# An antibody Fv against a Nocardia cold-shock domain protein

The target, a CSD domain-containing protein from Nocardia: MAKTTTAQQTESYGTVVWFDAAKGFGFIAPVDRRSIPVFVEFSNIELPGYRTLVAGQAVTFVRSFGRNGVEATRVRPITPG

The starting antibody Fv: VH: EVKLVESGGGLVKPGGSLKLSCAASGFEDRSGVMSWVRQTADKRLEWVASIYGETYTQYSGSVKGRFTISRDIARNILYLQMSSLRSEDTAMYYCARQKHGSWILAYWGQGTLVTVSA VL: DVVVTQTPLSLPVSLGDQASISCRSSQSHENSDGLSMLEWYLQKPGQSPKLLIYKTSNRDSGVPDRFSGSGSGTDFTLKISRVEAEDLGVYYCFQIDDYSPTFGGGTKLEIK

Structure prediction before any mutation:
């Protein structure tokens, strides 16, 4: 299923608000708290193995059109340092 | 069947407080997004607040600092604590639930009326 | 703050007419990828609003194909190709952008 219509290079930073590992979706709050949270599906998480996130996790992502609206794609956890 | 029922509306004086409740039934959702939307007498709709999961909240500028959205996930109840009420807060208050994983306001209650008048 | 303006405020029609409703934002707050989400809702008398269109042009399940949405940036349009009695009520656009979700002021579709 082709969800992405534009391959823009603008990366955003955010924090996972909530992610339901069993259902495979959740939301990311962009670092600008004025921005509304962005929907993320497990299929858009770039991790080897099981694709999941946890609340409070820092990520980078790209906004794109998905099935129901704007969603986060190319979601990558930021390795704590 | 999904059902949302608001309660707690009534007449209150300016500067007063009121707590609205929204009982949700027909789905088992611990962390879905729920919102309050209000409608004034001129039929204008205004998003008021949203809660993501249990603790992440956002508010419209018109209510920030005066209203608090919260929820009891186990009982599937959404709340809106309103304080420092003003006449412009007079409206029908709707509870809404967003469609699974989206910003689509798919489910709405019938509303509860809040009147702020001296 | 973003202002979302719907025109017209009242749209009298005869059954079978085409109808067109405009939704314009005072300020484009598309994300850096140029994406904007817009939804359309219909509120019939005595009822709560109900979704018609999401993501600018996608009809919700059960919405007839006589409803179509289009637009981008600051300008969006809902068209009804052949108005039926069940279509009467108040239409709202709902813009979801980087700041806050904002409803348009509403357009009452009514019989001439």
């Amino acid at each position: 299923m082709a969800k992405t219509t534009t391959a823009q290079q603008t990366e955003s930073y955010g924090t996972v608000v909530w992610f339901d590992a069993a259902k495979g979706f959740g939301f990311i709050a962009p670092v600008d708290r004025r921005s509304i949270p962005v929907f993320v599906e497990f299929s858009n998480i770039e991790l080897p193995g099981y694709r999941t996130l946890v609340a409070g996790q820092a990520v980078t992502f790209v906004r794109s059109f998905g099935r129901n609206g704007v969603e986060a794609t190319r979601v990558r956890p930021i390795t704590p340092g | 069947e999904v059902k949302l029922v608001e309660s707690g509306g009534g007449l209150v004086k300016p500067g007063g407080s009121l707590k609205l409740s929204c009982a949700a039934s027909g789905f088992e959702d611990r962390s879905g997004v729920m919102s309050w939307v209000r409608q004034t007498a001129d039929k204008r709709l205004e998003w008021v607040a949203s809660i993501y999961g249990e603790t992440y909240t956002q508010y419209s500028g018109s209510v920030k600092g005066r209203f608090t959205i919260s929820r009891d996930i186990a009982r599937n109840i959404l709340y809106l604590q309103m304080s420092s009420l003003r006449s412009e807060d007079t409206a029908m208050y709707y509870c809404a639930r967003q469609k699974h994983g989206s910003w689509i306001l798919a489910y709405w209650g019938q509303g509860t009326l809040v009147t702020v008048s001296a | 703050d973003v202002v979302v303006t719907q025109t017209p405020l009242s749209l009298p029609v005869s059954l079978g007419d085409q109808a067109s409703i405009s939704c314009r934002s005072s300020q484009s707050h598309e994300n850096s990828d140029g994406l904007s989400m817009l939804e359309w809702y219909l509120q019939k008398p005595g009822q709560s609003p109900k979704l018609l269109i999401y993501k600018t042009s996608n009809r919700d399940s059960g919405v007839p194909d006589r409803f179509s949405g289009s637009g981008s940036g600051t300008d969006f349009t809902l068209k009804i190709s052949r108005v039926e009695a069940e279509d009467l009520g108040v239409y709202y656009c709902f813009q979801i952008d980087d700041y806050s979700p904002t409803f348009g002021g509403g357009t009452k579709l009514e019989i001439k």

The site spans target strands bearing Trp18, Phe25, Phe27, Phe39, Arg63, Phe65 and Val70, together with the Asp32–Pro37 and Arg67–Gly69 loops. Numbering runs sequentially along each chain and follows no antibody scheme. Every structure and binding outcome here is predicted, and none is measured. Each step is compared with the reference, the leading design at that point, which is initially the starting Fv.

## CDR-H3 and the light-chain edge

Q: Step 1 makes light-chain M37K in CDR-L1. What happens?

A: Predicted affinity falls, and the reference stays. The methionine lies against target Phe65, Gly69 and Val70, whereas the lysine variant cannot be placed reliably. A charge probably suits this nonpolar patch poorly.

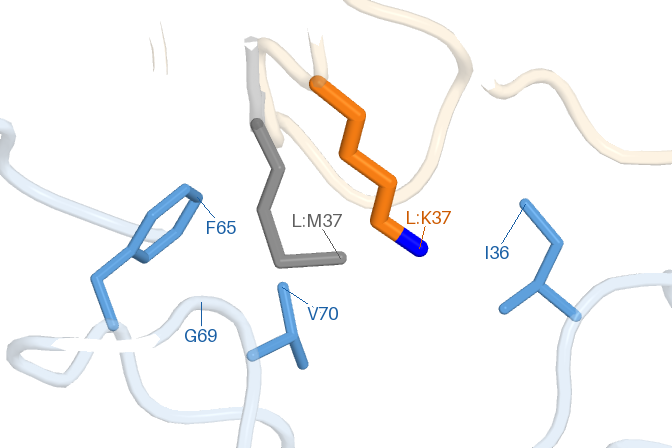
Light-chain M37K near target Phe65, Gly69 and Val70, with the old side chain gray, the new one orange and target residues blue. Each close-up shows one of several predicted models, with close polar atoms joined by dashes; the discussion ignores those that don't recur across predictions.

Q: Step 2 tries heavy-chain W103Y in CDR-H3. How does it compare?

A: Predicted affinity is essentially unchanged, so tryptophan stays. Both rings rest on target Ile36. Tyrosine adds a hydrogen bond to the target Pro37 backbone, without evident benefit.

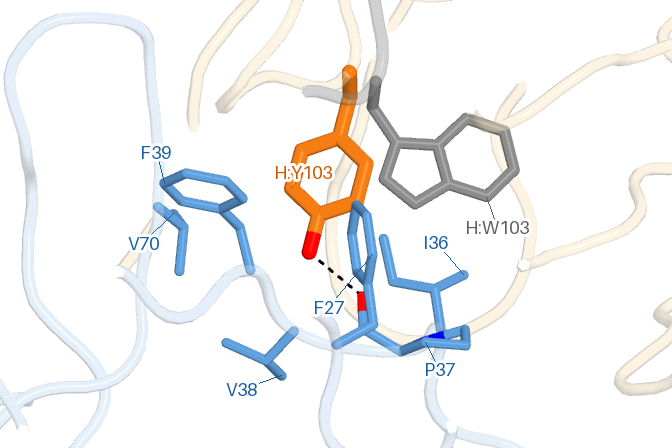
Heavy-chain W103Y near target Ile36, Pro37 and Phe39.

Q: What does heavy-chain G101W + I104Y, both in CDR-H3, do in step 3?

A: The pair scores below the reference and is dropped. The original residues only graze the target. Tryptophan reaches target Phe25, Phe27 and Phe39, while tyrosine and heavy-chain Ser102 hydrogen-bond to the target Asn68 backbone. However, heavy-chain His100 loses target Phe25 and light-chain Lys55 loses target Gly69, so the added bulk may displace its neighbors.

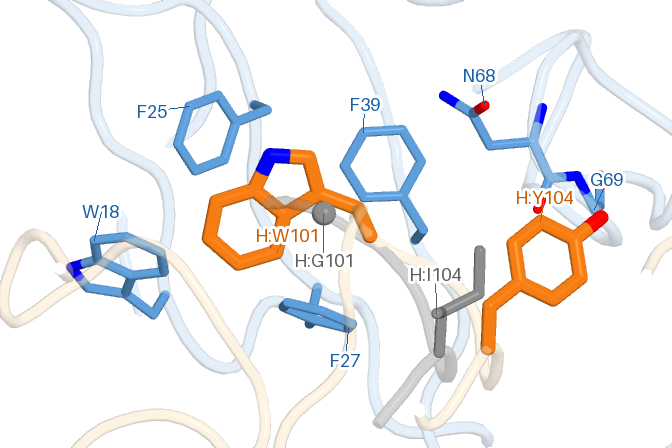
Heavy-chain G101W + I104Y with target Phe25, Phe27, Phe39 and Asn68.

Q: Step 4 introduces light-chain K55H in CDR-L2. What is the outcome?

A: The mutation is expected to reduce affinity, and lysine stays. Histidine keeps the contacts with target Phe65 and Gly69, but loses target Asn68 and the hydrogen bond to the target Gly66 backbone. It may be too short to reach them.

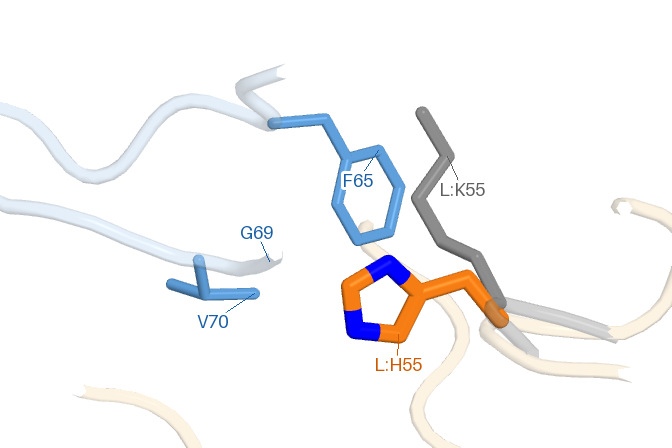
Light-chain K55H near target Phe65, Gly69 and Val70, with the old binder laid onto the new pose.

## CDR-H1, CDR-H2 and the light-chain loops

Q: Step 5 combines heavy-chain E28Y in CDR-H1 + light-chain S100V in CDR-L3. What follows?

A: Predicted affinity falls sharply, and neither is kept. The glutamate brushes target Lys23 and the serine brushes target Ile36, but the variant has no trustworthy pose. Such light contacts do not explain the loss, and neither mutation can be singled out.

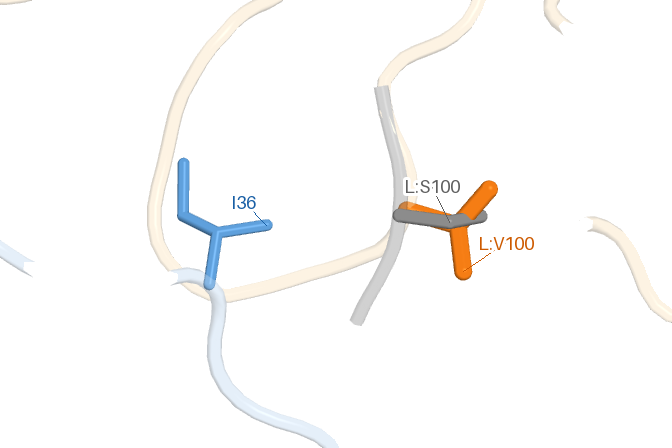
Light-chain S100V beside target Ile36.

Q: How does heavy-chain S31K in CDR-H1 + light-chain Y99M in CDR-L3 fare in step 6?

A: It scores about level with the reference and is not adopted. Lysine lies against target Trp18, which serine only skims, and methionine takes over tyrosine's contact with target Arg34. Heavy-chain Asp29 also gains target Phe25.

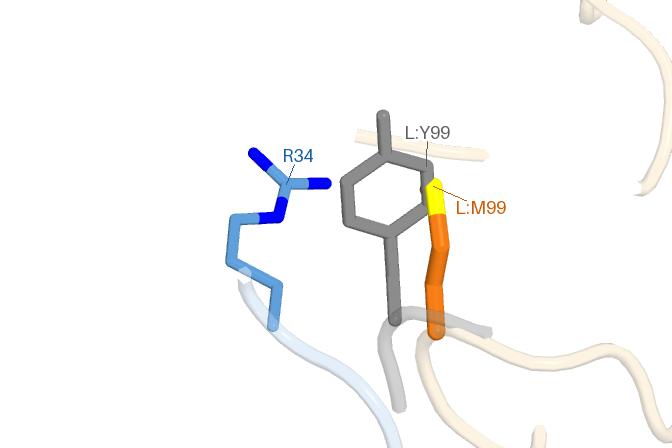
Light-chain Y99M beside target Arg34.

Q: Step 7 pairs heavy-chain Y52K in CDR-H2 + light-chain S32D in CDR-L1. What results?

A: The calculation strongly disfavors the pair, which is discarded. The tyrosine sits against target Phe27 and Pro37, the serine has no lasting contact, and the variant's pose is uncertain. Trading a ring for a charge on a nonpolar surface is a plausible cause, though untested alone.

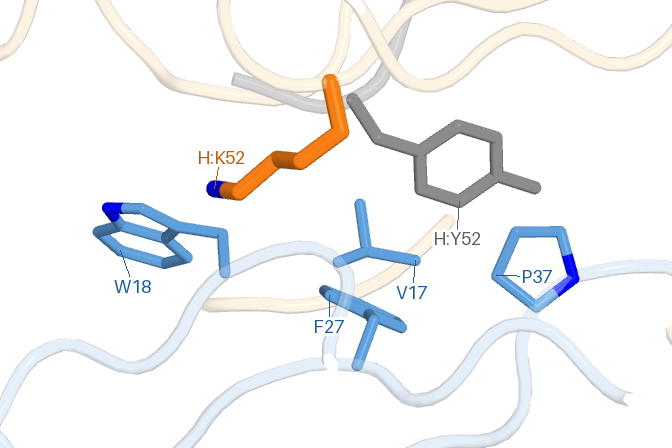
Heavy-chain Y52K near target Trp18, Phe27 and Pro37.

Q: What about heavy-chain S31G, in CDR-H1, in step 8?

A: Predicted affinity rises, and this becomes the reference. Serine skims target Trp18, while glycine skims both Trp18 and Phe27. Heavy-chain Asp29 gains target Phe25, but it also does so in step 6, so contacts explain little. Glycine's backbone freedom may help the loop settle.

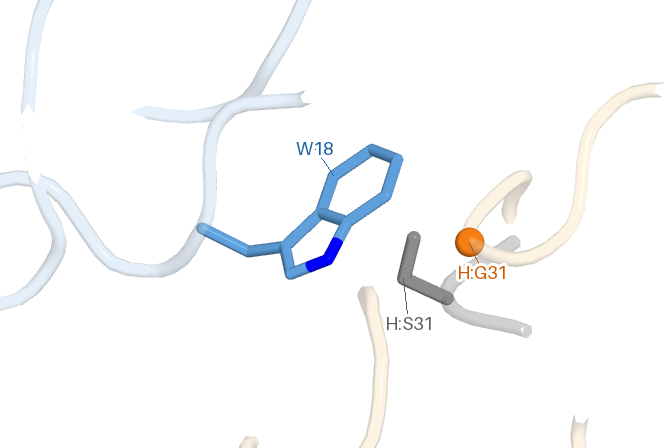
Heavy-chain S31G beside target Trp18.

Q: Step 9 reverses a charge with light-chain D98R in CDR-L3. What is the effect?

A: It is expected to enhance affinity and is carried forward. Aspartate only grazes target Arg34, Ser35, Ile36 and Arg63. Arginine hydrogen-bonds to target Ser35, pairs its backbone with that of target Ile36 and lies against target Arg63. Light-chain Tyr99 gains target Ser35 too. These contacts apparently outweigh placing two positive charges close together.

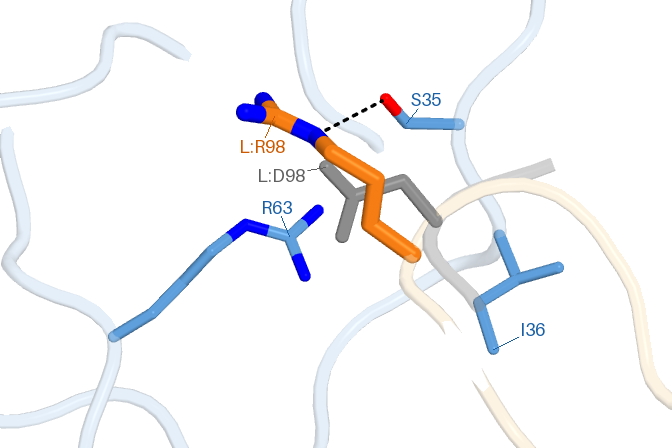
Light-chain D98R with target Ser35, Ile36 and Arg63.

## Around target Phe39 and the Asp32–Pro37 loop

Q: Step 10 makes heavy-chain G101K in CDR-H3. How does it score?

A: It scores below the reference, so glycine stays. Lysine contacts target Phe25 and Phe39 and forms a salt bridge with target Glu41, far more than glycine's light touch. Yet heavy-chain Ser102 and Ile104 lose target Asn68, and light-chain Arg98 loses its bond to target Ser35. As in step 3, a large side chain here seems to disturb other contacts.

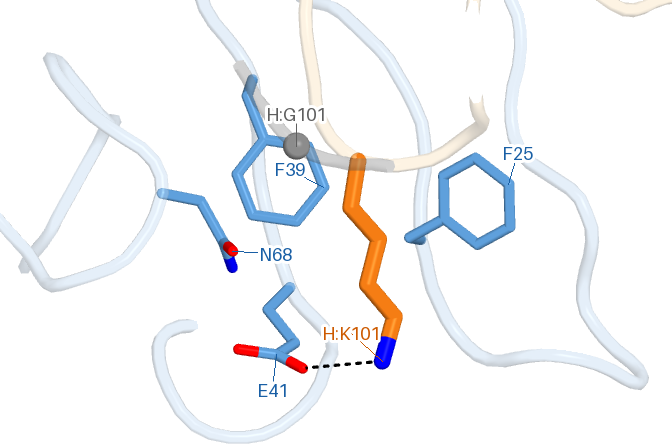
Heavy-chain G101K with target Phe25, Phe39, Glu41 and Asn68.

Q: What comes of heavy-chain E28T + V33P, both in CDR-H1, in step 11?

A: Predicted affinity is higher, and both join the reference. Threonine hydrogen-bonds to target Lys23, replacing the salt bridge that glutamate makes in the preceding design. Proline keeps valine's contact with target Phe27 but not Phe39. Heavy-chain Asp29 gains target Trp18 and light-chain Arg98 forms a salt bridge with target Asp32, while light-chain Met37 and Lys55 lose target Phe65 and Asn68, respectively. Proline may steady the loop, but the credit belongs to the pair.

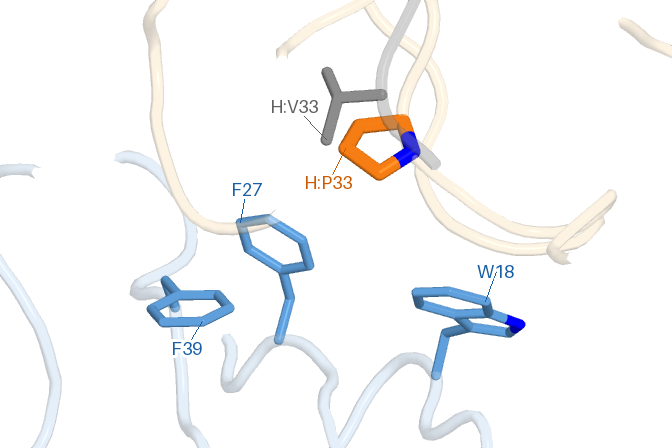
Heavy-chain V33P near target Trp18, Phe27 and Phe39.

Q: Step 12 tests light-chain S100D in CDR-L3. Where does it land?

A: Predicted affinity is lower, and serine stays. Aspartate loses serine's slight contact with target Ile36. Heavy-chain Gln58 shifts from target Ser35 and Ile36 to Pro37, and light-chain Leu35 loses target Arg63, although light-chain Asn31 and Met37 gain contacts. Taken with step 5, this suggests that serine helps position its neighbors.

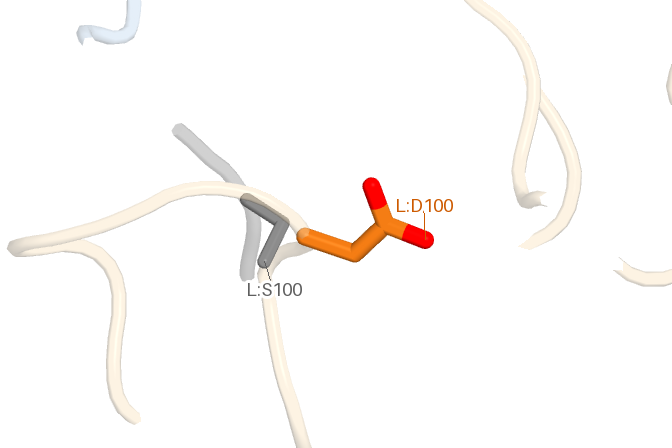
Light-chain S100D, with the old binder laid onto the new pose and no target residue close enough to draw.

Q: How does step 13 turn out, with light-chain N31Y in CDR-L1 + R98N in CDR-L3?

A: The calculation disfavors it, and the reference holds. Tyrosine reaches target Phe65 and Val70, where the original asparagine has no stable contact. Replacing arginine preserves the backbone bond to target Ile36 but gives up target Asp32, Ser35 and Arg63. Those losses may outweigh the new packing.

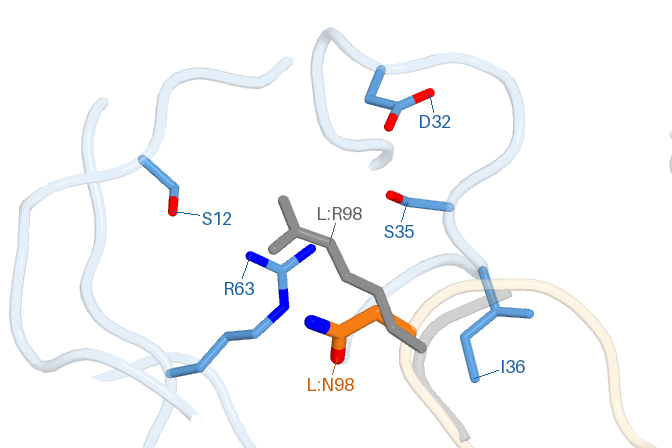
Light-chain R98N with target Asp32, Ser35, Ile36 and Arg63.

Q: Step 14 joins heavy-chain G101R in CDR-H3 + light-chain R98N in CDR-L3. What is predicted?

A: Predicted affinity falls, so neither is retained. Unlike glycine, heavy-chain Arg101 lies against target Phe39 and Asn68 and forms a salt bridge with target Glu41. Light-chain Asn98 manages only a backbone bond to target Ser35, and heavy-chain Gln58 loses target Ile36. Steps 10 and 13 suggest that either mutation could contribute.

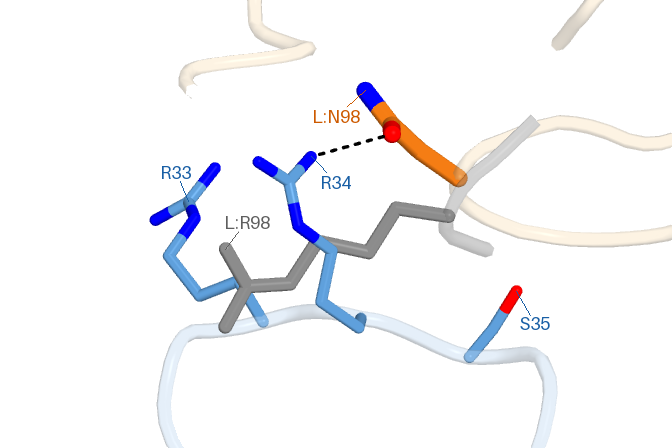
Light-chain R98N near target Arg33, Arg34 and Ser35, with the old binder laid onto the new pose.

## CDR-L1 and the other loops lining the site

Q: What does step 15 yield with heavy-chain Y52H in CDR-H2 + light-chain D33S in CDR-L1?

A: It scores far below the reference and is set aside. Histidine retains tyrosine's contacts with target Phe27 and Pro37, but serine forfeits aspartate's salt bridge with target Arg63. Heavy-chain Asp29 also loses target Lys23. The missing bridge is a likely factor, though the smaller ring may matter too.

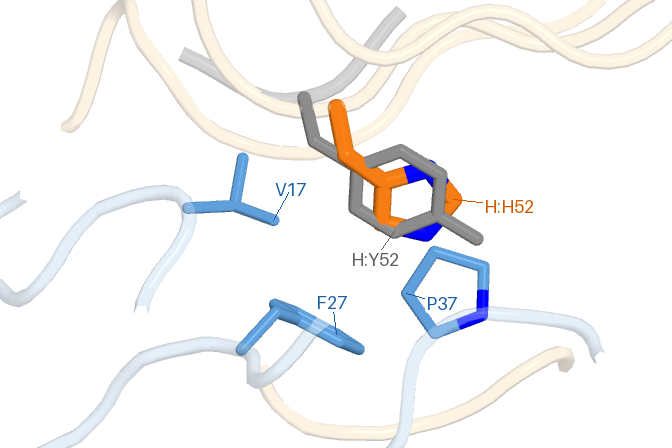
Heavy-chain Y52H with target Val17, Phe27 and Pro37.

Q: Step 16 brings light-chain L35P in CDR-L1 + Y99F in CDR-L3. What changes?

A: Predicted affinity is much lower, and both are dropped. Leucine covers target Arg63, Ser64 and Phe65, whereas proline reaches only Phe65. Phenylalanine keeps target Arg34 and adds a backbone bond there, but loses target Ser35. Heavy-chain Asp29 and Gln58 also shed contacts. Proline may distort CDR-L1, although its effect is not isolated.

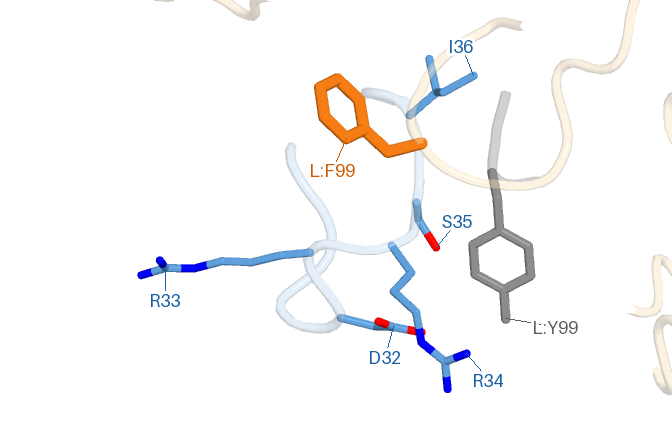
Light-chain Y99F beside target residues Asp32 to Ile36.

Q: In step 17, how does heavy-chain D29S in CDR-H1 + light-chain K55Y in CDR-L2 compare?

A: The pair is favored by the calculation and becomes the reference. Serine keeps target Trp18, leaves target Lys23 and Phe25, and hydrogen-bonds to target Asp20, which aspartate might repel. Lysine by now holds only target Gly69 and the Gly66 backbone. Tyrosine covers target Phe65, Asn68 and Gly69 and bonds to the Asn68 backbone, perhaps supplying the reach that histidine lacks in step 4. Either mutation could drive the gain.

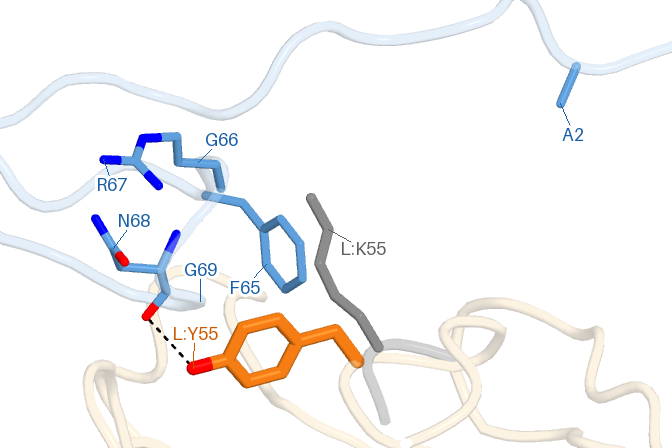
Light-chain K55Y with target residues Phe65 to Gly69.

Q: Step 18 makes light-chain S36L in CDR-L1. What happens?

A: It is expected to reduce affinity greatly, and serine stays. Serine brushes target Phe65 and Val70, while leucine makes no lasting contact. Light-chain Tyr55 loses target Phe65, heavy-chain Ser102 its backbone bond with target Asn68, and heavy-chain Trp103 its hold on target Ile36. The extra bulk probably shifts the surrounding loops.

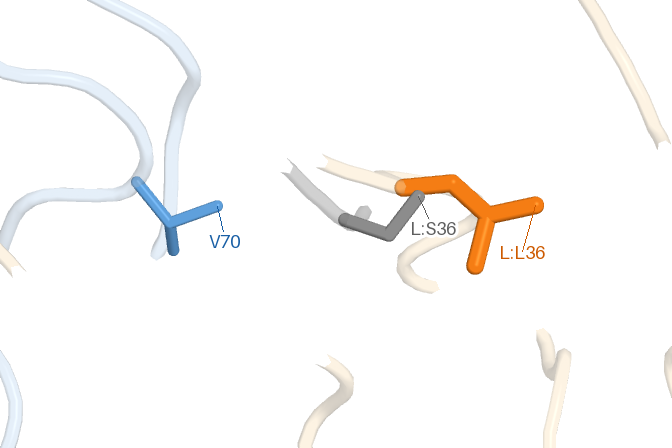
Light-chain S36L near target Val70.

## What this target wants

The best design comes from step 17, with heavy-chain E28T + D29S + S31G + V33P and light-chain K55Y + D98R. It has a confidently modelled interface and much higher predicted affinity than the start.

Its sequence: VH: EVKLVESGGGLVKPGGSLKLSCAASGFTSRGGPMSWVRQTADKRLEWVASIYGETYTQYSGSVKGRFTISRDIARNILYLQMSSLRSEDTAMYYCARQKHGSWILAYWGQGTLVTVSA VL: DVVVTQTPLSLPVSLGDQASISCRSSQSHENSDGLSMLEWYLQKPGQSPKLLIYYTSNRDSGVPDRFSGSGSGTDFTLKISRVEAEDLGVYYCFQIDRYSPTFGGGTKLEIK

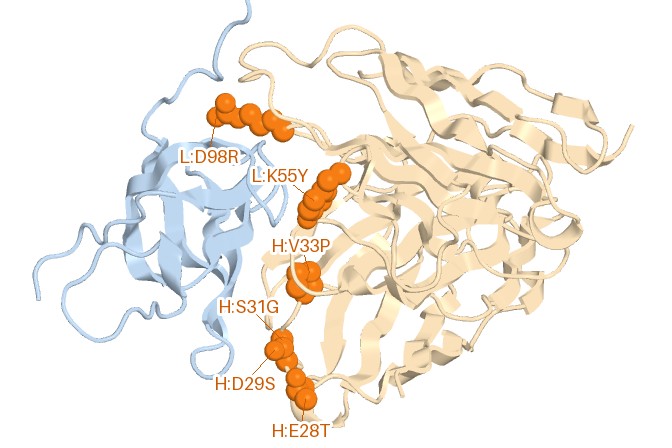
The whole final complex, with the target pale blue, the binder pale orange and side chains that differ from the start as orange spheres.

The predictions favor rings and nonpolar side chains over the target's hydrophobic surfaces. Heavy-chain Pro33, Tyr52, Tyr56 and His100 cover the face around target Phe25, Phe27 and Pro37, and tryptophan or tyrosine at heavy-chain 103 meets target Ile36. Light-chain Leu35, Met37 and Tyr55 cover the stretch from target Arg63 to Val70.

Polar partners are favored at the edges: heavy-chain Ser29 for target Asp20, light-chain Asp33 for target Arg63, and heavy-chain Gln58 with light-chain Arg98 for the loop carrying target Asp32, Ser35 and Ile36. Of these, only Arg98 has support from a single mutation.

The calculations also favor glycine at heavy-chain 31 and 101 and serine at light-chain 36 and 100. They argue against lysine at light-chain 37, histidine at light-chain 55, and large side chains at heavy-chain 101, where even a new salt bridge comes with losses elsewhere.